# Mutations in a minibinder against a DUF2023 family protein

The target was a DUF2023 family protein from Bacteroides.

Target sequence: MGNGGNIPGEVKIFMNHLYEFKKGVRNMVLYTVKREHEGFMTQRLENQDISYIIQEVGETKINLFFGKPECLEAIRHMILRPLNQLTPEEDFILGAMLGYDICQQCKRYCGKRRA

Starting binder: SPFEELLEEIKRKFKKSEKEIMKEPDSEKAKKGQKELFIKLVEIIVRKKEELGLSDEEVIEIYKELIKLFVEAIEKIEERENQ

Folding the sequences together gives this model.
Amino acid sequence: MGNGGNIPGEVKIFMNHLYEFKKGVRNMVLYTVKREHEGFMTQRLENQDISYIIQEVGETKINLFFGKPECLEAIRHMILRPLNQLTPEEDFILGAMLGYDICQQCKRYCGKRRA
Amino acid sequence: SPFEELLEEIKRKFKKSEKEIMKEPDSEKAKKGQKELFIKLVEIIVRKKEELGLSDEEVIEIYKELIKLFVEAIEKIEERENQ
């Protein structure tokens, strides 16, 4: 952990996501970040008994999913593949778990089905 | 089959709760209610998948039907809003 004046921006973003989850603003969070932060983030989540899944993104980044256990289980099998390979249905479920805007989700889904 | 029974249960629960949600005159509150219902039903599907031993393919088919119902419900709310 760096000192209080030099906390990495990626860590500040993570801490805000964690705060929002703990306040109940979000049911599940996705945070794409450099692999170097994995240990710090997962330790913080484990200390607070918060469930999470790590998906590797190339060699240098991860997707950190954390949230309610049922939300994580809804998407666990989907993220065995890269997120850009999800079906329209899988993409919709993921967006819903992440709390994305309702109208934009419906438009995104209908556009994907028509394409 | 356990798949067909779950699918019908999910559809029934959605339609019952949608009827009550549609009584809400504020369109943004009604949309929020529909999303909360959607998430609750996904959570039920997740638990039932394990209990009933359903395949990933069966669960995706249930999600397809649930998404169809949800999109239709949102469209109804938006049509009401534009009246």

Every structure and binding outcome here was predicted by computation, and none was measured.

1. The first candidate put leucine in place of Phe38 and alanine in place of Ile67. Phe38, on binder helix 2, had touched target Phe92, Ile93 and Ala96; Ile67, on helix 3, had met target Glu89, Phe92, Ile93 and Tyr109. The pair was expected to hurt greatly, so the start remained the incumbent. Leu38 only grazed its partners and Ala67 kept just the two aromatic ones, suggesting that the smaller side chains left a hydrophobic patch poorly covered.

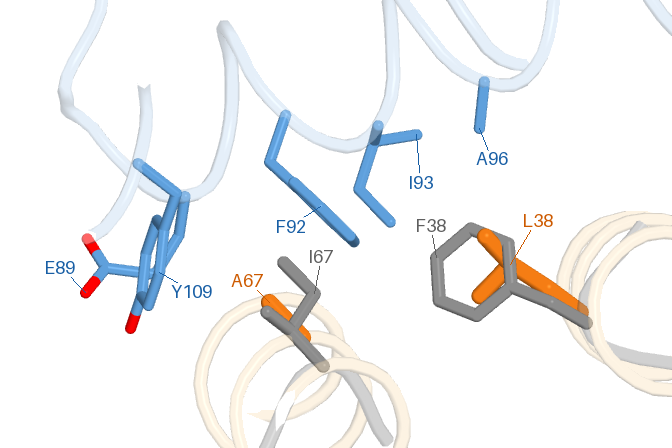
Leucine at 38 and alanine at 67 near target Phe92, Ile93 and Tyr109, with old side chains gray, new ones orange and target residues blue. Only one of the repeated predictions is pictured each time, with dashes for its possible hydrogen bonds; a bond that most other predictions lack is treated as absent in the text.

2. Histidine went in place of Ile60, a helix 3 residue that had only brushed target Glu90. This was expected to help, and the candidate became the incumbent. His60 hydrogen-bonded to target Thr87 and lay against Glu89, so a polar ring probably suited this polar edge better.

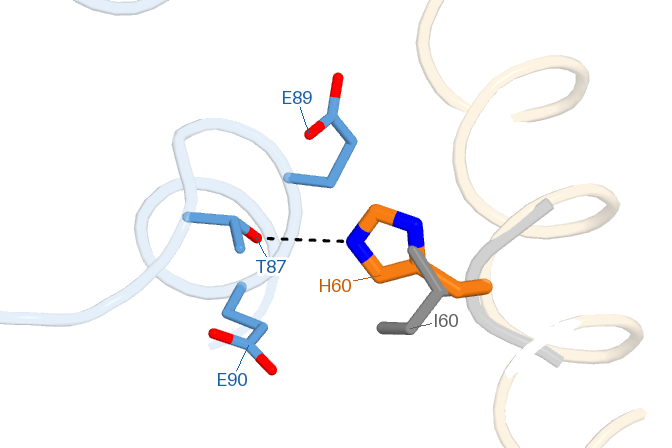
Histidine in place of Ile60, near target Thr87, Glu89 and Glu90.

3. Helix 3 received methionine in place of Phe70, which had touched target Phe92, Ile102 and Cys106, and glutamine in place of Glu78, beside target Cys103. Together they were expected to help, and both were kept. Met70 lost target Cys106, Gln78 kept its neighbor, and binder Val71 reached target Cys110, although His60 lost its hydrogen bond. Flexible methionine may have let the helix settle, but this candidate could not separate the mutations.

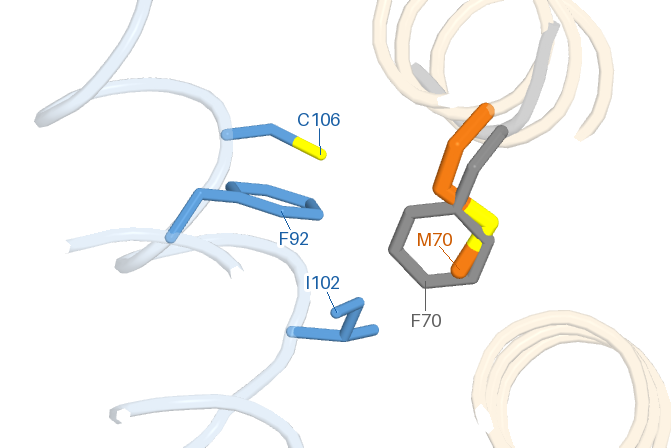
Methionine in place of Phe70, near target Phe92, Ile102 and Cys106.

4. Next came glutamate in place of Lys31, on helix 2 against target Cys103, and phenylalanine in place of Lys64, on helix 3 against target Glu89. Little change was expected, and the incumbent stayed. Both contacts persisted, Phe64 added target Arg113, and binder Arg47 formed a salt bridge with target Glu70. Neither lysine appeared essential.

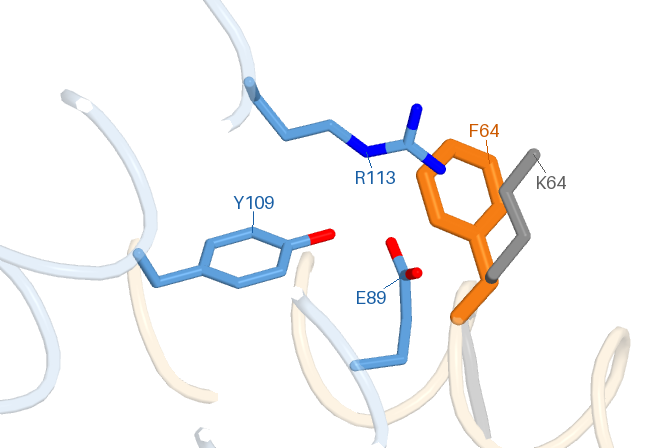
Phenylalanine in place of Lys64, near target Glu89, Tyr109 and Arg113.

5. Leucine was tried in place of Ile67, which now touched target Glu89, Phe92 and Tyr109. The mutation was expected to be neutral and was not kept. Leucine reached the same partners, so branching seemed unimportant in a hydrophobic side chain of this size.

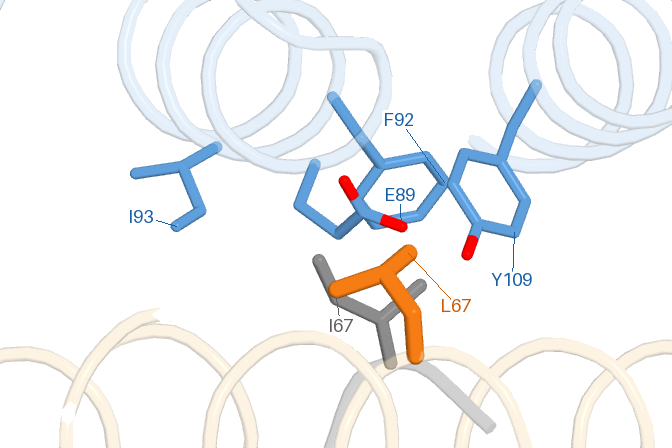
Leucine in place of Ile67, near target Glu89, Phe92 and Tyr109.

6. Glutamate returned in place of Gln78, next to target Cys103. It was expected neither to help nor to hurt, and Gln78 stayed. The contact survived regardless of charge, pointing to Met70 as the source of the gain in candidate 3.

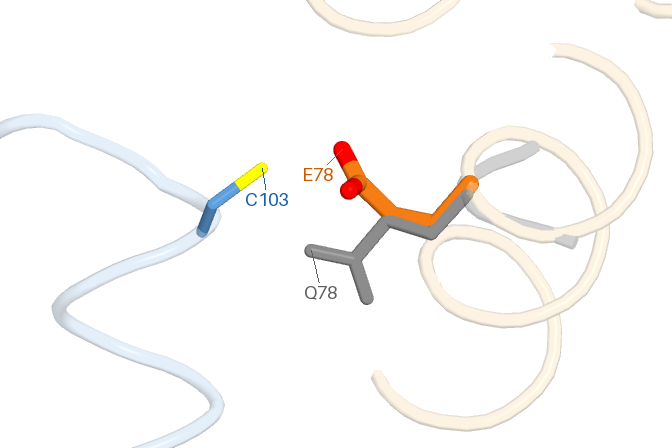
Glutamate in place of Gln78, beside target Cys103.

7. Arginine went in place of Lys49, a helix 2 residue with no lasting hold on the target. No difference was expected, so lysine remained. Arg49 reached target His77, a contact perhaps too peripheral to matter.

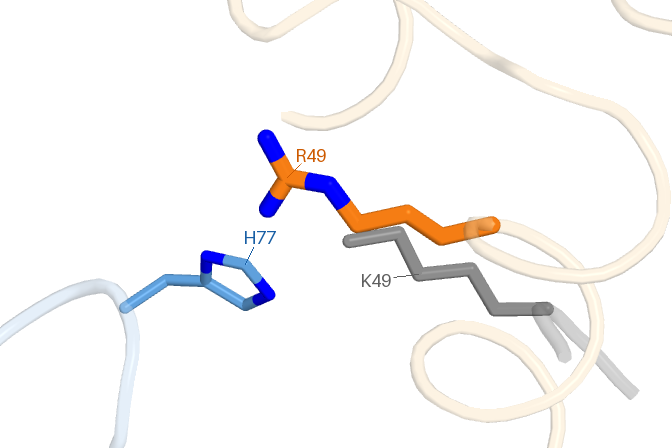
Arginine in place of Lys49, beside target His77.

8. This candidate had arginine in place of Lys64 and tryptophan in place of Ile67. Both old residues had touched target Glu89, and Ile67 also target Phe92 and Tyr109. The combination was expected to hurt severely and was dropped. The binder could not be placed reliably, leaving no contacts to interpret. Since position 64 had accepted phenylalanine, crowding by tryptophan was plausible, though unproven.

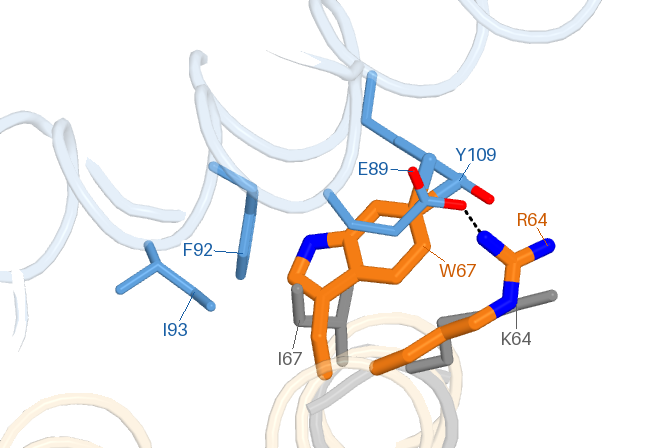
Arginine at 64 and tryptophan at 67, with target Glu89, Phe92, Ile93 and Tyr109.

9. Phenylalanine stood in place of Lys35, which had leaned from helix 2 onto target Ile102. Predicted binding held level, and the incumbent stayed. The ring met target Ala96 instead, apparently trading one nonpolar contact for another.

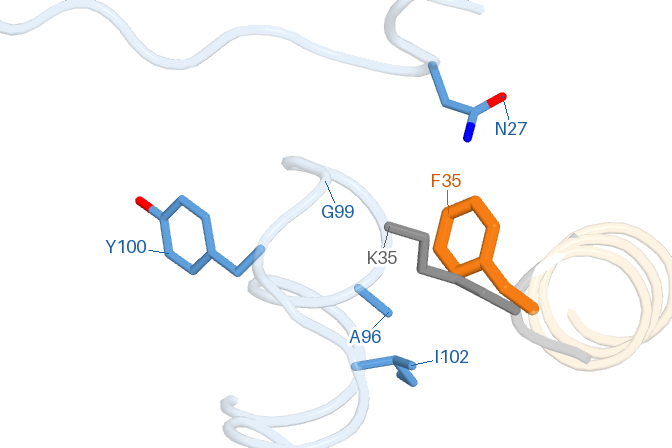
Phenylalanine in place of Lys35, near target Ala96, Tyr100 and Ile102.

10. Leucine went in place of both Ile67, against target Glu89, Phe92 and Tyr109, and Met70, against target Phe92 and Ile102. The pair was expected to hurt and was set aside. Leu67 kept its partners, but Leu70 lost target Ile102. Because Leu67 alone had been neutral, the likely cause was leucine's shorter reach at 70.

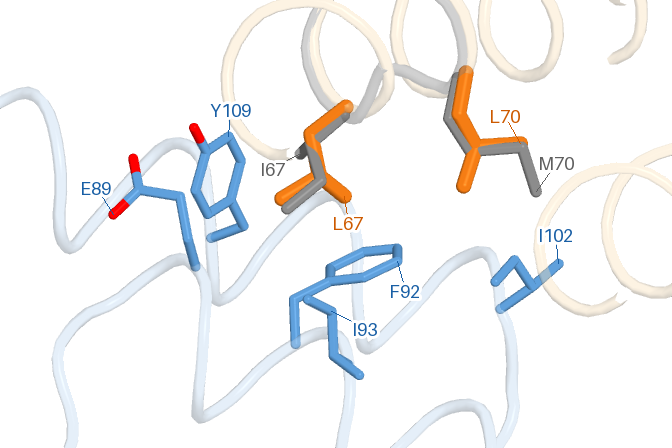
Leucines at 67 and 70, near target Phe92, Ile102 and Tyr109.

11. Alanine in place of Gln34 accompanied leucine in place of Tyr63. Gln34, on helix 2, had no regular target partner, while Tyr63, on helix 3, had touched target Ile93. These mutations were expected to hurt, and neither was kept. Ala34 stayed clear of the target and Leu63 retained its partner, but binder Val71 lost target Cys110. The contacts did not show which mutation was responsible.

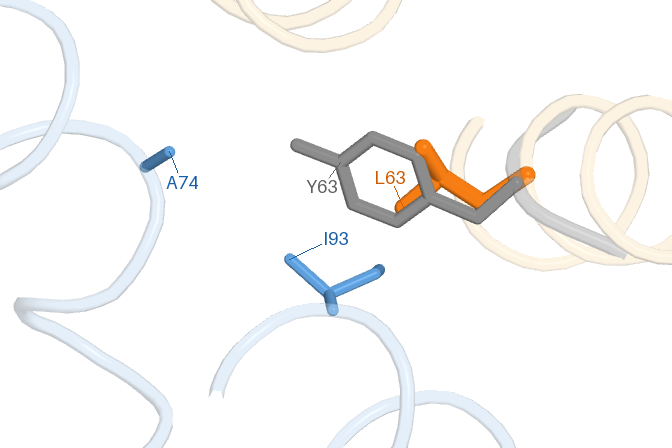
Leucine in place of Tyr63, near target Ala74 and Ile93.

12. The binder took alanine in place of Phe38, which had covered target Phe92, Ile93 and Ala96, and lysine in place of Ile74, on helix 3 against target Ile102, Cys103 and Cys106. Expected to hurt badly, the candidate was discarded. Ala38 lost its hold on the target, and Lys74 kept only the cysteines. Removing the ring and putting charge on a nonpolar surface could each have contributed.

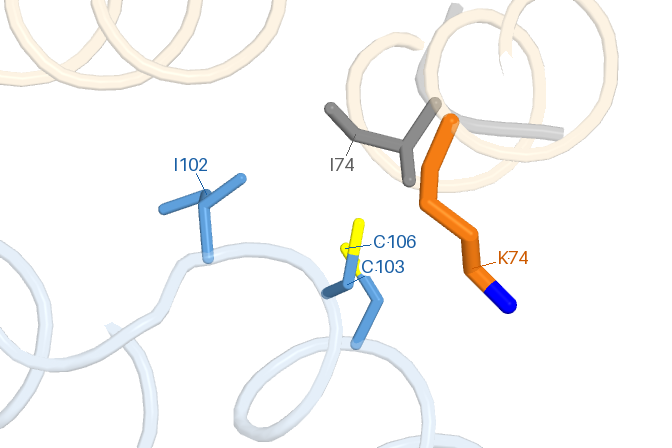
Lysine in place of Ile74, near target Ile102, Cys103 and Cys106.

13. Isoleucine was put in place of Glu43, a helix 2 residue that had formed a salt bridge with target Lys68 and touched Glu70. The mutation was expected to help and entered the incumbent. Ile43 gave up the bridge but stayed against target Glu70. Binder Arg47 now paired with target Glu73, while binder Lys31 and Ile39 reached target Ile102 and Ala96, respectively. Removing a negative charge beside an acidic stretch probably outweighed the lost bridge.

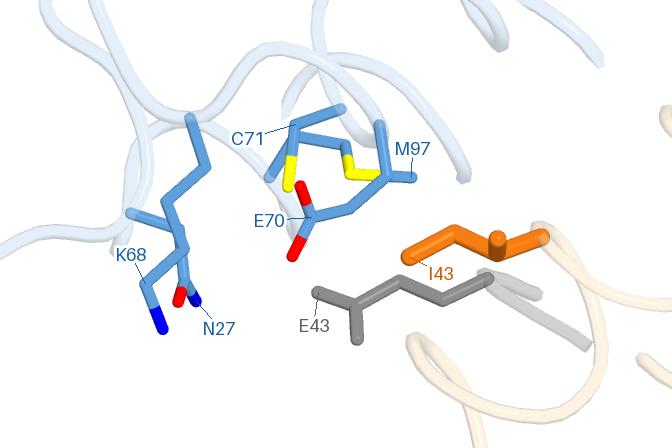
Isoleucine in place of Glu43, near target Lys68, Glu70 and Met97.

14. Tyrosine in place of Ile43, beside target Glu70, came with valine in place of His60, which had touched target Thr87 and now hydrogen-bonded to Glu89. This was expected to hurt, leaving the incumbent unchanged. Tyr43 kept its neighbor, but Val60 found no stable partner and binder Arg47 lost its salt bridge. Either polar loss might have mattered.

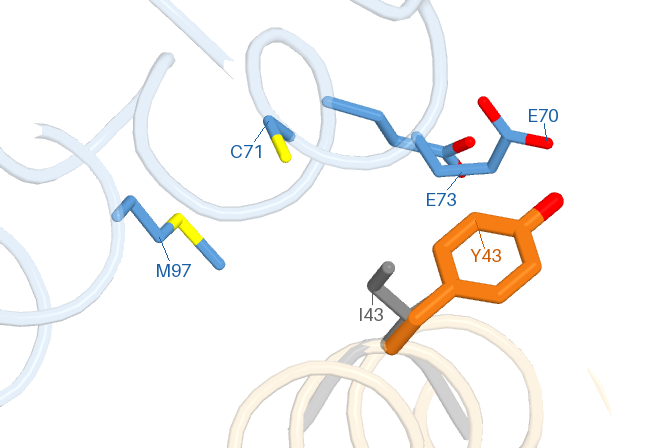
Tyrosine in place of Ile43, near target Glu70, Glu73 and Met97.

15. Leucine was tried in place of Lys35, which had touched target Ile102 and hydrogen-bonded to the backbone of target Tyr100. No real change was expected, and lysine stayed. Like phenylalanine earlier, leucine shifted to target Ala96, suggesting that the hydrogen bond was replaceable.

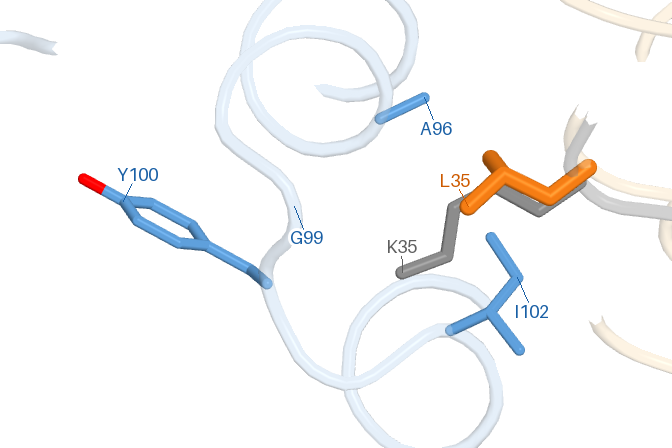
Leucine in place of Lys35, near target Ala96, Tyr100 and Ile102.

16. Leucine alone went in place of Tyr63, then against target Glu89 and Ile93. Its expected effect was negligible, so tyrosine remained. Leu63 held only target Ile93, which binder Ile67 also reached, while His60 lost its contacts. This cast suspicion on Ala34 in candidate 11, although the incumbent had since changed.

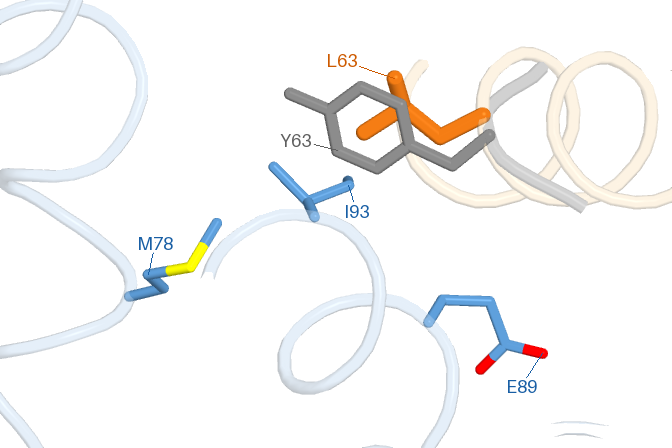
Leucine in place of Tyr63, near target Met78, Glu89 and Ile93.

17. Glutamine in place of Lys35, the partner of target Tyr100 and Ile102, joined leucine in place of Tyr63, the partner of target Glu89 and Ile93. The pair was expected to make little difference and was not adopted. Gln35 kept its partners and added a hydrogen bond to the backbone of target Ala96, while Leu63 touched only target Ile93. Contacts lost by binder His60 and Val71 may have offset any gain.

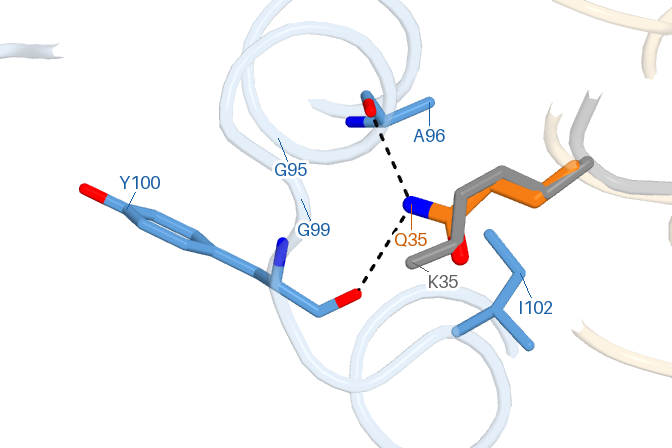
Glutamine in place of Lys35, near target Ala96, Tyr100 and Ile102.

18. Helix 3 took alanine in place of Val59, which had no consistent target contact, and phenylalanine in place of Tyr63, beside target Glu89 and Ile93. Binding was expected to stay similar, and the incumbent stood. Ala59 remained unengaged, Phe63 kept only target Ile93, and His60 again lost its contacts. The tyrosine hydroxyl seemed dispensable, as did that particular histidine arrangement.

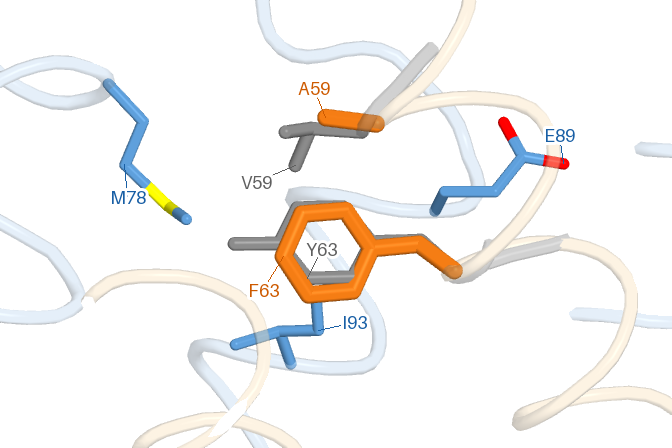
Alanine at 59 and phenylalanine at 63, with target Met78, Glu89 and Ile93.

The best design was candidate 13, which carried Ile43, His60, Met70 and Gln78 and was predicted to bind far better than the start.

Final binder: SPFEELLEEIKRKFKKSEKEIMKEPDSEKAKKGQKELFIKLVIIIVRKKEELGLSDEEVHEIYKELIKLMVEAIEKIQERENQ

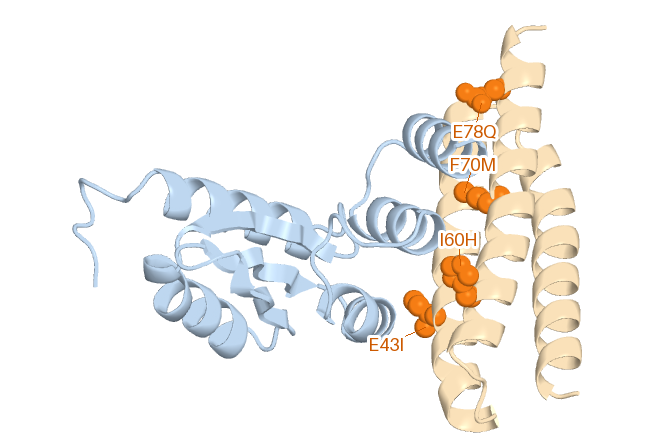
The final complex, with the target pale blue, the binder pale orange and side chains that differ from the start as orange spheres.

The predictions favored a hydrophobic center on binder helices 2 and 3: an aromatic ring at 38 over target Phe92, Ile93 and Ala96, isoleucine or leucine at 67, methionine at 70 spanning target Phe92 and Ile102, and isoleucine at 74. At the edges, they favored histidine at 60 near target Thr87 and Glu89, and isoleucine over glutamate at 43, beside target Glu70. Binder positions 35, 49, 63 and 78 tolerated alternatives, and extra contacts alone promised no gain.

The predictions disfavored shrinking Phe38, making 67 tiny or very bulky, shortening Met70 to leucine and charging 74, as well as pairing Tyr43 with Val60 or Ala34 with Leu63. All these warnings came from paired mutations, so they apply most firmly to the combinations tried.